Engineer: The target is type III pantothenate kinase from Mesoplasma.

Target sequence: MKIIQQNYILIDIGNTYTKVYNKQAQLIFRKPTAKIKTIAVELAKLDFDVIVYSKVLNPNCEKIINAFPKPSHDIREIILKNKKKLTVFADIDLNELGTDIALGIVGAISKGHQNFIIIDNGTACTLSVVKNSKFIGVNIYPGWDNLKDHFQQDTQISTTEITHTTQEIGIDTNSALYNGIYKMYWDSLSKDIKKYQQIYQVETCFDVNNEIVLGFQYLLDL

Starting minibinder: DDDDDEDLEERAEKVFRSMEDIFSDDDDDDDDDDENDRLRDEFFKALGKEKVTERFRKYGFSDSEIERVFESHSKRFARYYGN

Backbone model:
């Protein structure tokens, strides 16, 4: 019986946050990964027969999974086991590709996209290019929230709210940050998006939404 | 005092540790001892007796062995599931 037919839950264990989704691709909860006891309590409340998970190299991941007497499947192993069926990645070493990047691309393809740039701006920001249902490559940038939060921590300048301004140069804190770190980051990313759209003749560009969860579900149906 | 009972208790402690490992003190600097105990109790209450039984079966316990474990740990299980 394929896993997609079973009563599964999806657990995305990231560096900062752990997210749990049901079969309907709905987020049940999101908790800081460091709060493994709280995560275990919330998981214990759920009804499931199978765990499907994505993990980073974090020793606490195994404690979360091992607390439950249910079959569990590492989505990374499913990706690697099905390498020959995942023709989108035929020309690259899947061992070098991050699991969440692969999931987002597979999810986008499962929605019918064949030519696209997908942006995943989380802990890191990734820009992935797919042409004719083939993965071309990915760039990795700092995630915006992490970049601005570390900047605030290091400088004690609040970056909580940076709003658009027409000022040509900084004359107050907001206009200084907008014309500085904000435009440095977003104009750079925008320039790269436009560059790769032109180089690879790809018009469609979108931010990741549900593609990671759809990637899980596509892989469970193989 | 039967050697089988002592062996059963050692085996049972291994199963309890497998479920309780996530509540070790070295995993979360923000929790105090009372909060850790509360979360452990919440976990076992939410998990329920049936899932605990499944864990013992996974470790090779027979139904009669599981019944003996529940009897020997009756105070713990009464705290989670009532009588």
């Amino acid at each position: 019986m394929k896993i997609i037919q079973q009563n599964y839950i999806l657990i995305d264990i990231g560096n900062t946050y752990t997210k749990v989704y049901n079969k309907q691709a709905q987020l049940i909860f999101r908790k800081p990964t460091a709060k493994i006891k709280t995560i275990a309590v919330e998981l214990a409340k759920l009804d499931f027969d199978v765990i499907v998970y994505s993990k980073v190299l974090n020793p606490n991941c195994e404690k979360i999974i091992n607390a439950f007497p249910k079959p569990s499947h590492d989505i990374r192993e499913i990706i690697l086991k099905n390498k020959k069926k995942l023709t989108v990645f035929a020309d690259i070493d899947l061992n070098e590709l991050g699991t969440d990047i692969a999931l987002g691309i597979v999810g986008a393809i499962s929605k019918g996209h064949q030519n696209f740039i997908i942006i995943d701006n989380g802990t890191a920001c990734t820009l992935s290019v797919v042409k004719n249902s083939k993965f071309i490559g990915v760039n990795i940038y700092p995630g915006w929230d992490n970049l601005k939060d570390h900047f605030q921590q290091d400088t004690q300048i609040s970056t909580t709210e940076i709003t658009h301004t027409t000022q040509e140069i900084g004359i107050d804190t907001n206009s200084a940050l907008y014309n500085g770190i904000y435009k440095m980051y977003w104009d750079s990313l925008s320039k790269d998006i436009k560059k790769y759209q032109q180089i690879y003749q790809v018009e469609t560009c979108f931010d990741v939404n549900n593609e990671i969860v759809l990637g899980f579900q596509y892989l469970l149906d193989l | 005092d039967d050697d089988d009972d002592e062996d059963l208790e050692e085996r049972a402690e291994k199963v309890f540790r497998s479920m309780e490992d996530i509540f070790s003190d070295d995993d979360d600097d923000d929790d105090d001892d009372d909060e850790n105990d509360r979360l452990r109790d919440e976990f076992f209450k939410a998990l329920g007796k049936e899932k605990v039984t499944e864990r013992f079966r996974k470790y090779g316990f027979s139904d009669s062995e599981i019944e003996r474990v529940f009897e020997s740990h009756s105070k713990r299980f009464a705290r989670y599931y009532g009588n």

Analyst: All structures and binding effects discussed here are computed predictions rather than measurements.

Engineer: What does Phe23→Leu/Asn36→Asp do to the starting binder?

Analyst: Phe23 in binder helix 1 and Asn36 in helix 2 both rest against target Lys37, and Asn36 hydrogen-bonds to it. The modelled interaction gets much weaker, and the mutant cannot be placed reliably. Leucine may cover the lysine's hydrocarbon stem less well, or aspartate may suit the acidic binder poorly, but the effects cannot be separated.

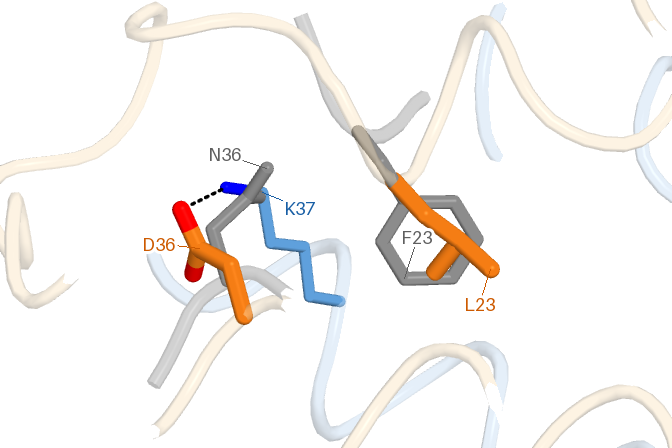
Phe23→Leu/Asn36→Asp beside target Lys37, with old side chains gray, new ones orange and target residues blue. These views use one predicted model apiece and draw its polar contacts as dashes; the text counts only contacts that most of the models share.

Engineer: What about Leu39→Phe/Arg55→Tyr?

Analyst: Leu39 in helix 2 touches target Lys37 and Val41, while Arg55 in helix 3 meets target Pro69 and hydrogen-bonds to the Asn66 backbone. The pair is predicted to be helpful, so this mutant becomes the parent sequence. Phe39 lies against target Lys37 and Thr38, and Tyr55 against Pro69 and Lys70. Binder Tyr59 now reaches Pro69 too. Aromatic faces plausibly suit the proline ring and lysine stems, though either substitution could supply the gain.

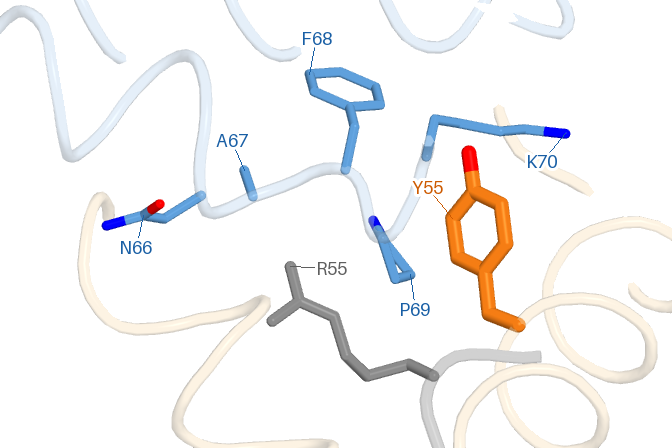
Arg55→Tyr beside the target stretch from Asn66 to Lys70.

Engineer: How does Met19→His/Leu47→Trp compare with that parent sequence?

Analyst: Met19 in helix 1 only grazes target Ala67 and Pro69, and Leu47 in helix 2 sits on target Ala44. The prediction is strongly harmful, with no dependable bound arrangement. Histidine may be too polar for this nonpolar patch, or tryptophan too bulky.

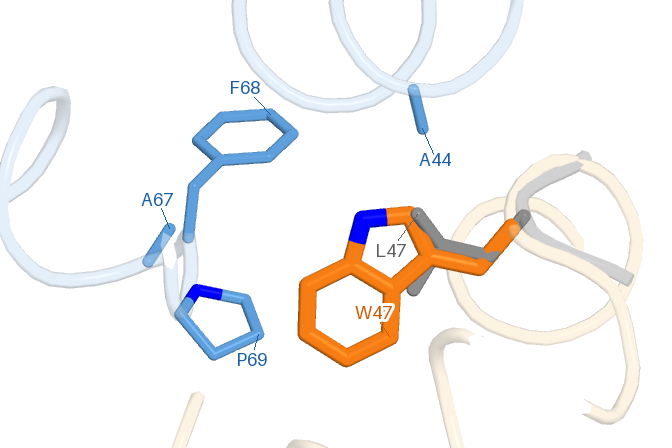
Leu47→Trp with target Ala44, Ala67, Phe68 and Pro69.

Engineer: And Ile22→Val/Lys58→Gly?

Analyst: Ile22 in helix 1 contacts target Ile36, Ala40, Lys63 and Ile64. Lys58 in helix 3 sits near another positive charge, target Lys70. The modelled interaction gets stronger, and both substitutions carry forward. Val22 keeps those contacts except Ile64, while Gly58 has no lasting partner. Binder Ser18 gains a hydrogen bond to the target Asn66 backbone, and binder Glu54 is no longer close to target Asp49. Relief of charge repulsion is a reasonable explanation, although valine may contribute.

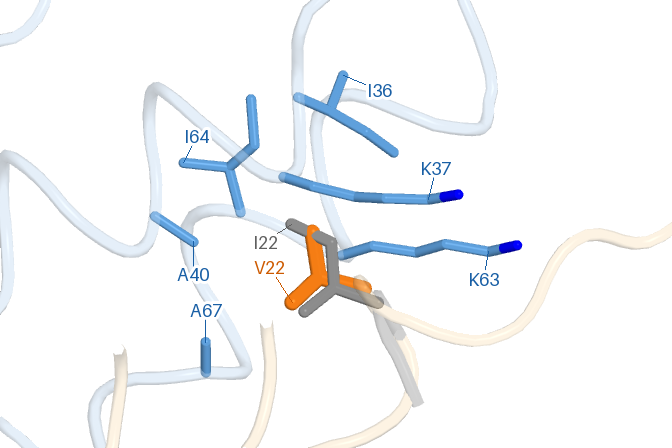
Ile22→Val among target Ile36, Ala40, Lys63 and Ile64.

Engineer: What happens with Arg40→Met/Tyr55→Gln?

Analyst: Arg40 in helix 2 has no consistent contact, whereas Tyr55 lies across target Phe68, Pro69 and Lys70. This mutant has a far weaker modelled interaction. Met40 also stays off the target, and Gln55 retains only Pro69. Losing the ring's broad coverage probably matters, but an indirect effect of Met40 remains possible.

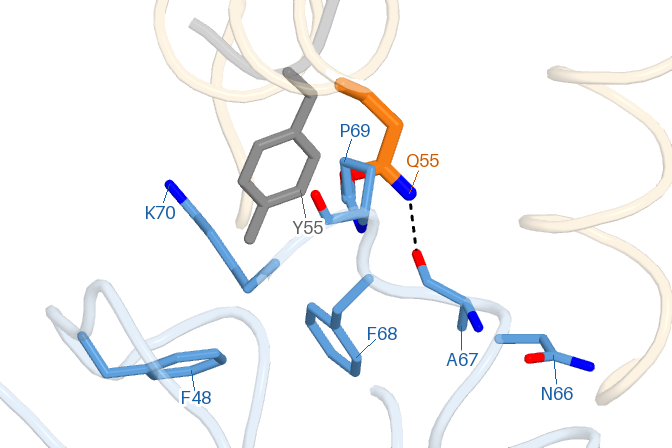
Tyr55→Gln near target Phe48, Phe68, Pro69 and Lys70.

Engineer: How about Asp33→Glu/Lys51→Gln?

Analyst: Asp33 in helix 2 does not engage the target steadily. Lys51 in helix 3 hydrogen-bonds to the backbone of target Ala44 and Leu46. Together the substitutions are predicted to be very harmful. Glu33 remains unengaged, and Gln51 bonds to target Lys70 instead. Backbone carbonyls exposed at the end of a helix suit a positive side chain, so neutral glutamine may be giving up a useful anchor.

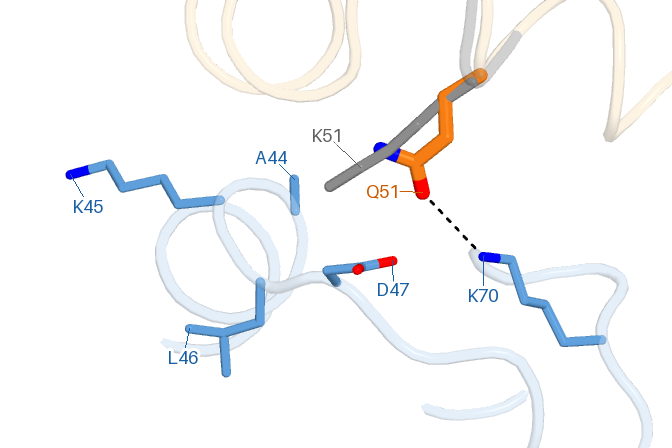
Lys51→Gln with target Ala44, Lys45, Leu46, Asp47 and Lys70.

Engineer: What do you expect from Asp25→Leu/Tyr59→Ile?

Analyst: Asp25, in the loop after helix 1, forms a salt bridge with target Lys37, and Tyr59 in helix 3 touches target Pro69. The modelled interaction strengthens, making this the parent sequence. Leu25 nestles against target Ile36, Asn60 and Lys63, and its backbone hydrogen-bonds to Lys37. Ile59 keeps the Pro69 contact, and binder Asp21 gains a salt bridge to target Lys63. Added nonpolar packing may outweigh the lost charge pair, though neither substitution is isolated.

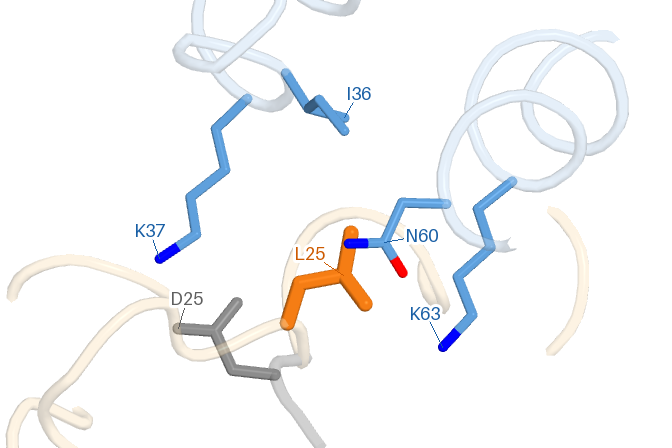
Asp25→Leu among target Ile36, Lys37, Asn60 and Lys63.

Engineer: What does Asp27→Ala/Leu47→Met do from there?

Analyst: Loop residue Asp27 just brushes target Ala34, and Leu47 rests on target Ala44 and Phe68. The pair is predicted to be harmful. Ala27 has no regular partner, Met47 touches the same residues as leucine, and binder Ile59 loses target Pro69. Flexible methionine might support the neighbouring packing less well, but the contacts do not settle the cause.

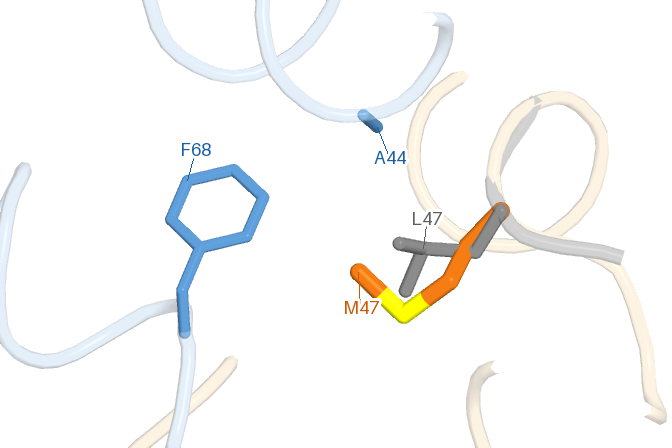
Leu47→Met beside target Ala44 and Phe68.

Engineer: And Met19→Arg/Leu47→Phe?

Analyst: In the parent sequence, Met19 lies on target Ala67 and Pro69, and Leu47 on Ala44 and Phe68. The modelled interaction weakens sharply, leaving no trustworthy placement from which to read contacts. As with the histidine and tryptophan mutant, a more polar binder residue 19 comes with a larger residue 47, and either could disturb a snug hydrophobic fit.

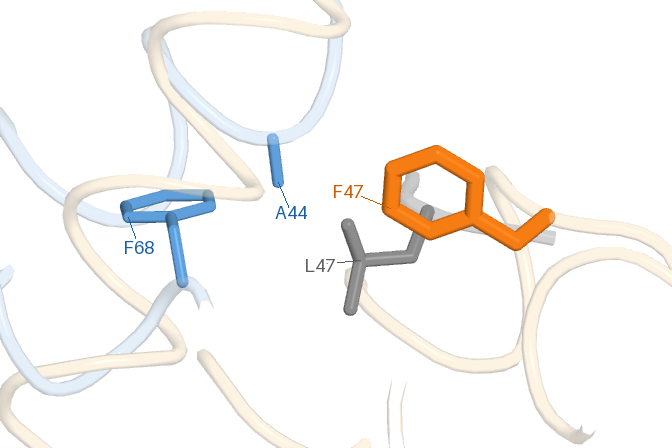
Leu47→Phe by target Ala44 and Phe68, with the mutant overlaid on the parent's pose.

Engineer: What comes of Phe43→Trp/Ala46→Glu?

Analyst: Both sit in helix 2. Phe43 spans target Ala40, Val41, Ala44, Ala67 and Phe68, and Ala46 meets target Ala44 and Lys45. The change is predicted to be severely harmful, and the binder's position becomes uncertain. Tryptophan may overfill the space between the target helices, or glutamate may crowd a close approach despite the nearby lysine.

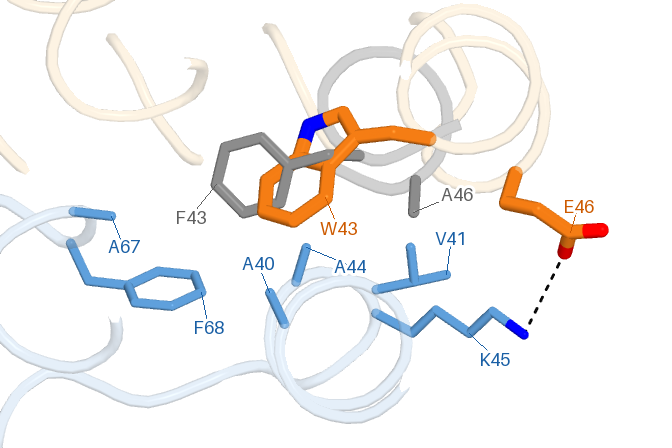
Phe43→Trp/Ala46→Glu against target Ala40, Val41, Ala44, Lys45, Ala67 and Phe68.

Engineer: How does Asp27→Ala/Tyr55→Gln fare?

Analyst: Asp27 skims target Ala34, and Tyr55 covers target Phe68, Pro69 and Lys70. The modelled interaction gets weaker. Ala27 makes no persistent contact, and Gln55 reaches Pro69 and Lys70 but misses Phe68. That fits the idea that a slim polar side chain replaces the ring poorly.

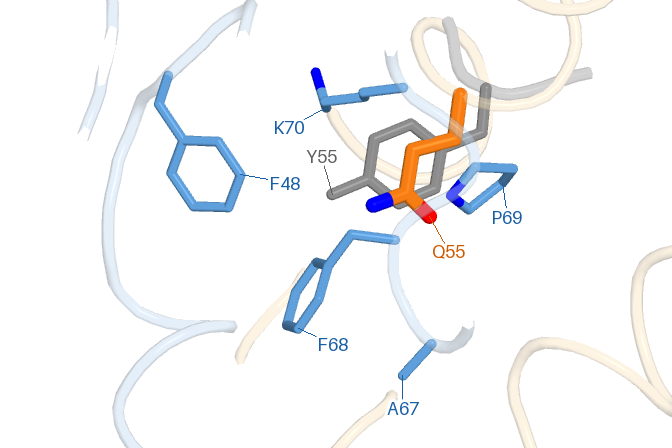
Tyr55→Gln alongside target Ala67, Phe68, Pro69 and Lys70.

Engineer: What if the pairing is Lys51→Gln/Tyr55→Gln?

Analyst: Lys51 bonds to the target backbone at Ala44 and Leu46, while Tyr55 lies along target Phe68, Pro69 and Lys70. Here the predicted harm is large. Gln51 only grazes Lys70, and Gln55 holds just Pro69. Helix 3 seems to loosen at both attachment points, which could explain a bigger drop than when Gln55 accompanies Ala27.

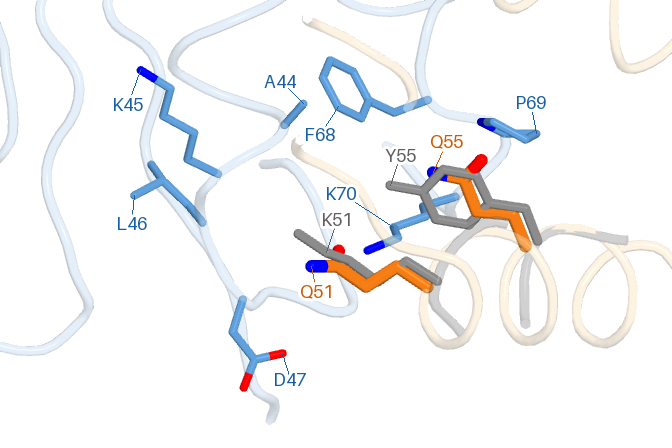
Lys51→Gln/Tyr55→Gln with target Ala44, Leu46, Phe68, Pro69 and Lys70.

Engineer: And Asp27→Ala/Asp32→Ser?

Analyst: Both are binder loop residues, with Asp27 at the edge of target Ala34 and Asp32 lacking a steady partner. The pair is predicted to be harmless but brings no gain, so the parent sequence stays. Neither new side chain engages the target. Binder Asp29 gains a salt bridge to target Lys37, perhaps offsetting Leu25's lost contacts with target Asn60 and Lys63 and Phe39's with Thr38. Unless Ser32 compensates for it, Ala27 looks tolerated, which points to Met47 and Gln55 as the liabilities in the earlier Ala27 mutants.

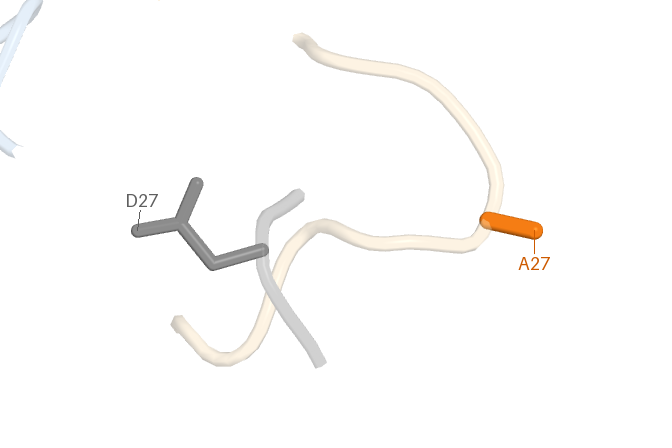
Asp27→Ala with the parent overlaid on the mutant's pose and no target residue near enough to draw.

Engineer: What is the prediction for Phe23→Met/Ala46→Arg?

Analyst: Phe23 presses against target Lys37, Ala40 and Val41, and Ala46 against Ala44 and Lys45. The modelled interaction becomes much weaker, and no reliable complex emerges. Each position has now been changed in two unfavorable pairs, so the ring at 23, the small size at 46, or both may matter. Arginine could also repel target Lys45.

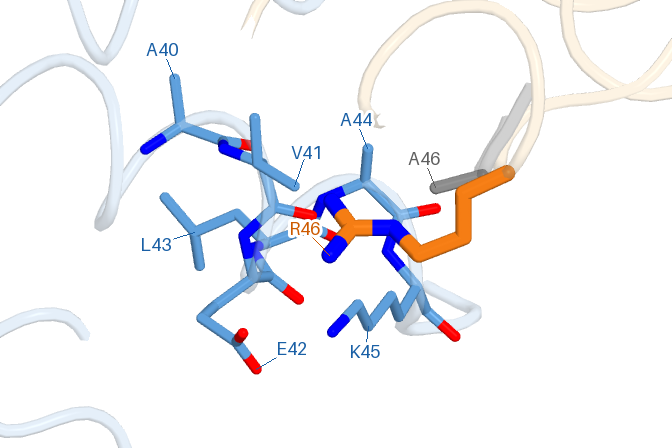
Ala46→Arg beside the target stretch from Ala40 to Lys45, with the mutant overlaid on the parent's pose.

Engineer: How about Glu42→Tyr/Leu47→Met?

Analyst: Glu42 in helix 2 leans on target Val41, and Leu47 on target Ala44 and Phe68. This combination is predicted to be highly harmful, with the binding geometry unresolved. Met47 is already suspect, but the drop exceeds that of its pairing with Ala27. Tyr42 may therefore add a cost, through bulk or by removing negative charge near a lysine-rich surface.

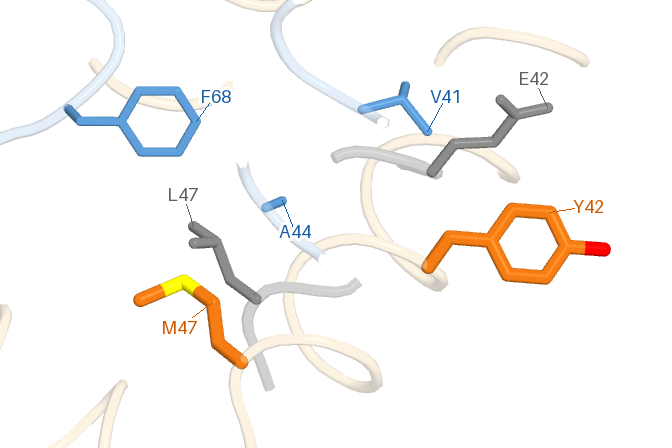
Glu42→Tyr/Leu47→Met near target Val41, Ala44 and Phe68.

Engineer: What does Tyr55→Arg/Phe70→Tyr do?

Analyst: Tyr55 covers target Phe68, Pro69 and Lys70, while binder Phe70 in helix 4 has no stable target contact. The modelled interaction is far weaker. Arg55 touches Pro69 and hydrogen-bonds to the target backbone at Asn66 and Phe68, and binder Glu54 gains a salt bridge to target Lys70. However, binder Ser18 loses its hydrogen bond and Met19 its packing. The new polar contacts may not make up for these losses and the missing ring, or Tyr70, still off the interface, may disturb the binder's fold.

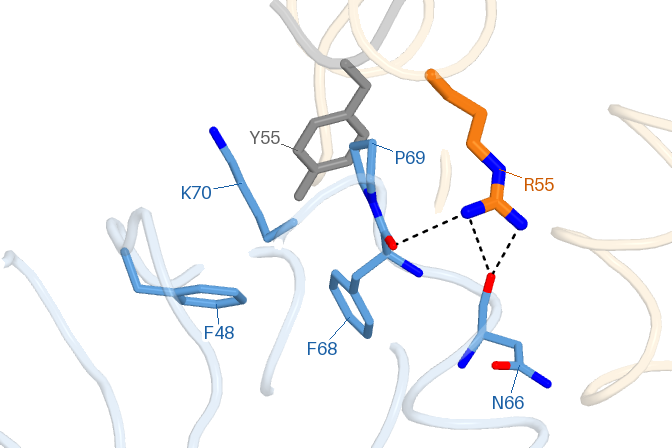
Tyr55→Arg with target Phe48, Asn66, Phe68, Pro69 and Lys70.

Engineer: Which design is best overall?

Analyst: The one carrying Ile22→Val/Asp25→Leu/Leu39→Phe/Arg55→Tyr/Lys58→Gly/Tyr59→Ile. Its modelled interaction is far stronger than the starting binder's, and its interface is predicted with confidence.

Final sequence: DDDDDEDLEERAEKVFRSMEDVFSLDDDDDDDDDENDRFRDEFFKALGKEKVTEYFRGIGFSDSEIERVFESHSKRFARYYGN

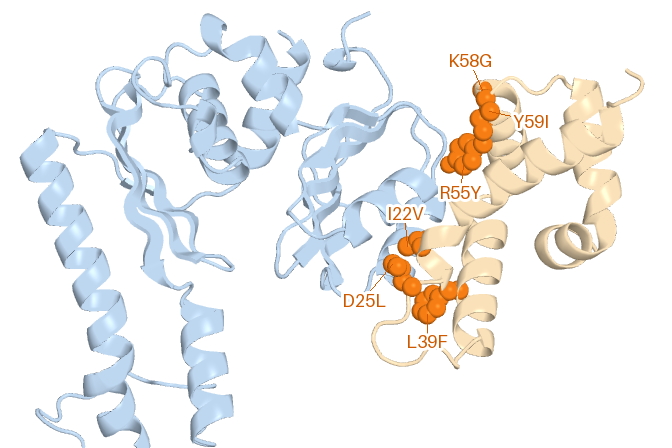
The whole final complex, with the target pale blue, the binder pale orange and side chains that differ from the start as orange spheres.

Engineer: So what does this target want from a binder?

Analyst: The predictions favor closely fitted nonpolar side chains on a hydrophobic patch bordered by lysines. At the centre, binder Phe43 bridges the target helices, flanked by small Ala46 and medium-sized Leu47. Val22, Phe23, Leu25 and Phe39 supply aliphatic and aromatic cover from target Ile36 to Val41. Around target Pro69, the preferred combination is aromatic Tyr55 with nonpolar Met19 and Ile59.

At the rim, they favor polar groups with specific partners: positive Lys51 at the target Ala44 and Leu46 backbone, Ser18 at the Asn66 backbone, Asn36 at Lys37, and acidic Asp21 at Lys63. The binder loop appears tolerant at positions 27 and 32.

The predictions argue against glutamine at binder position 51, glutamine or arginine at 55, and possibly a positive charge at 58 beside target Lys70. They also disfavor mutants that put polar residues at 19, remove the ring at 23, enlarge 42, 43 or 46, or replace Leu47. Because every mutant changes two residues, these preferences for individual positions remain inferences.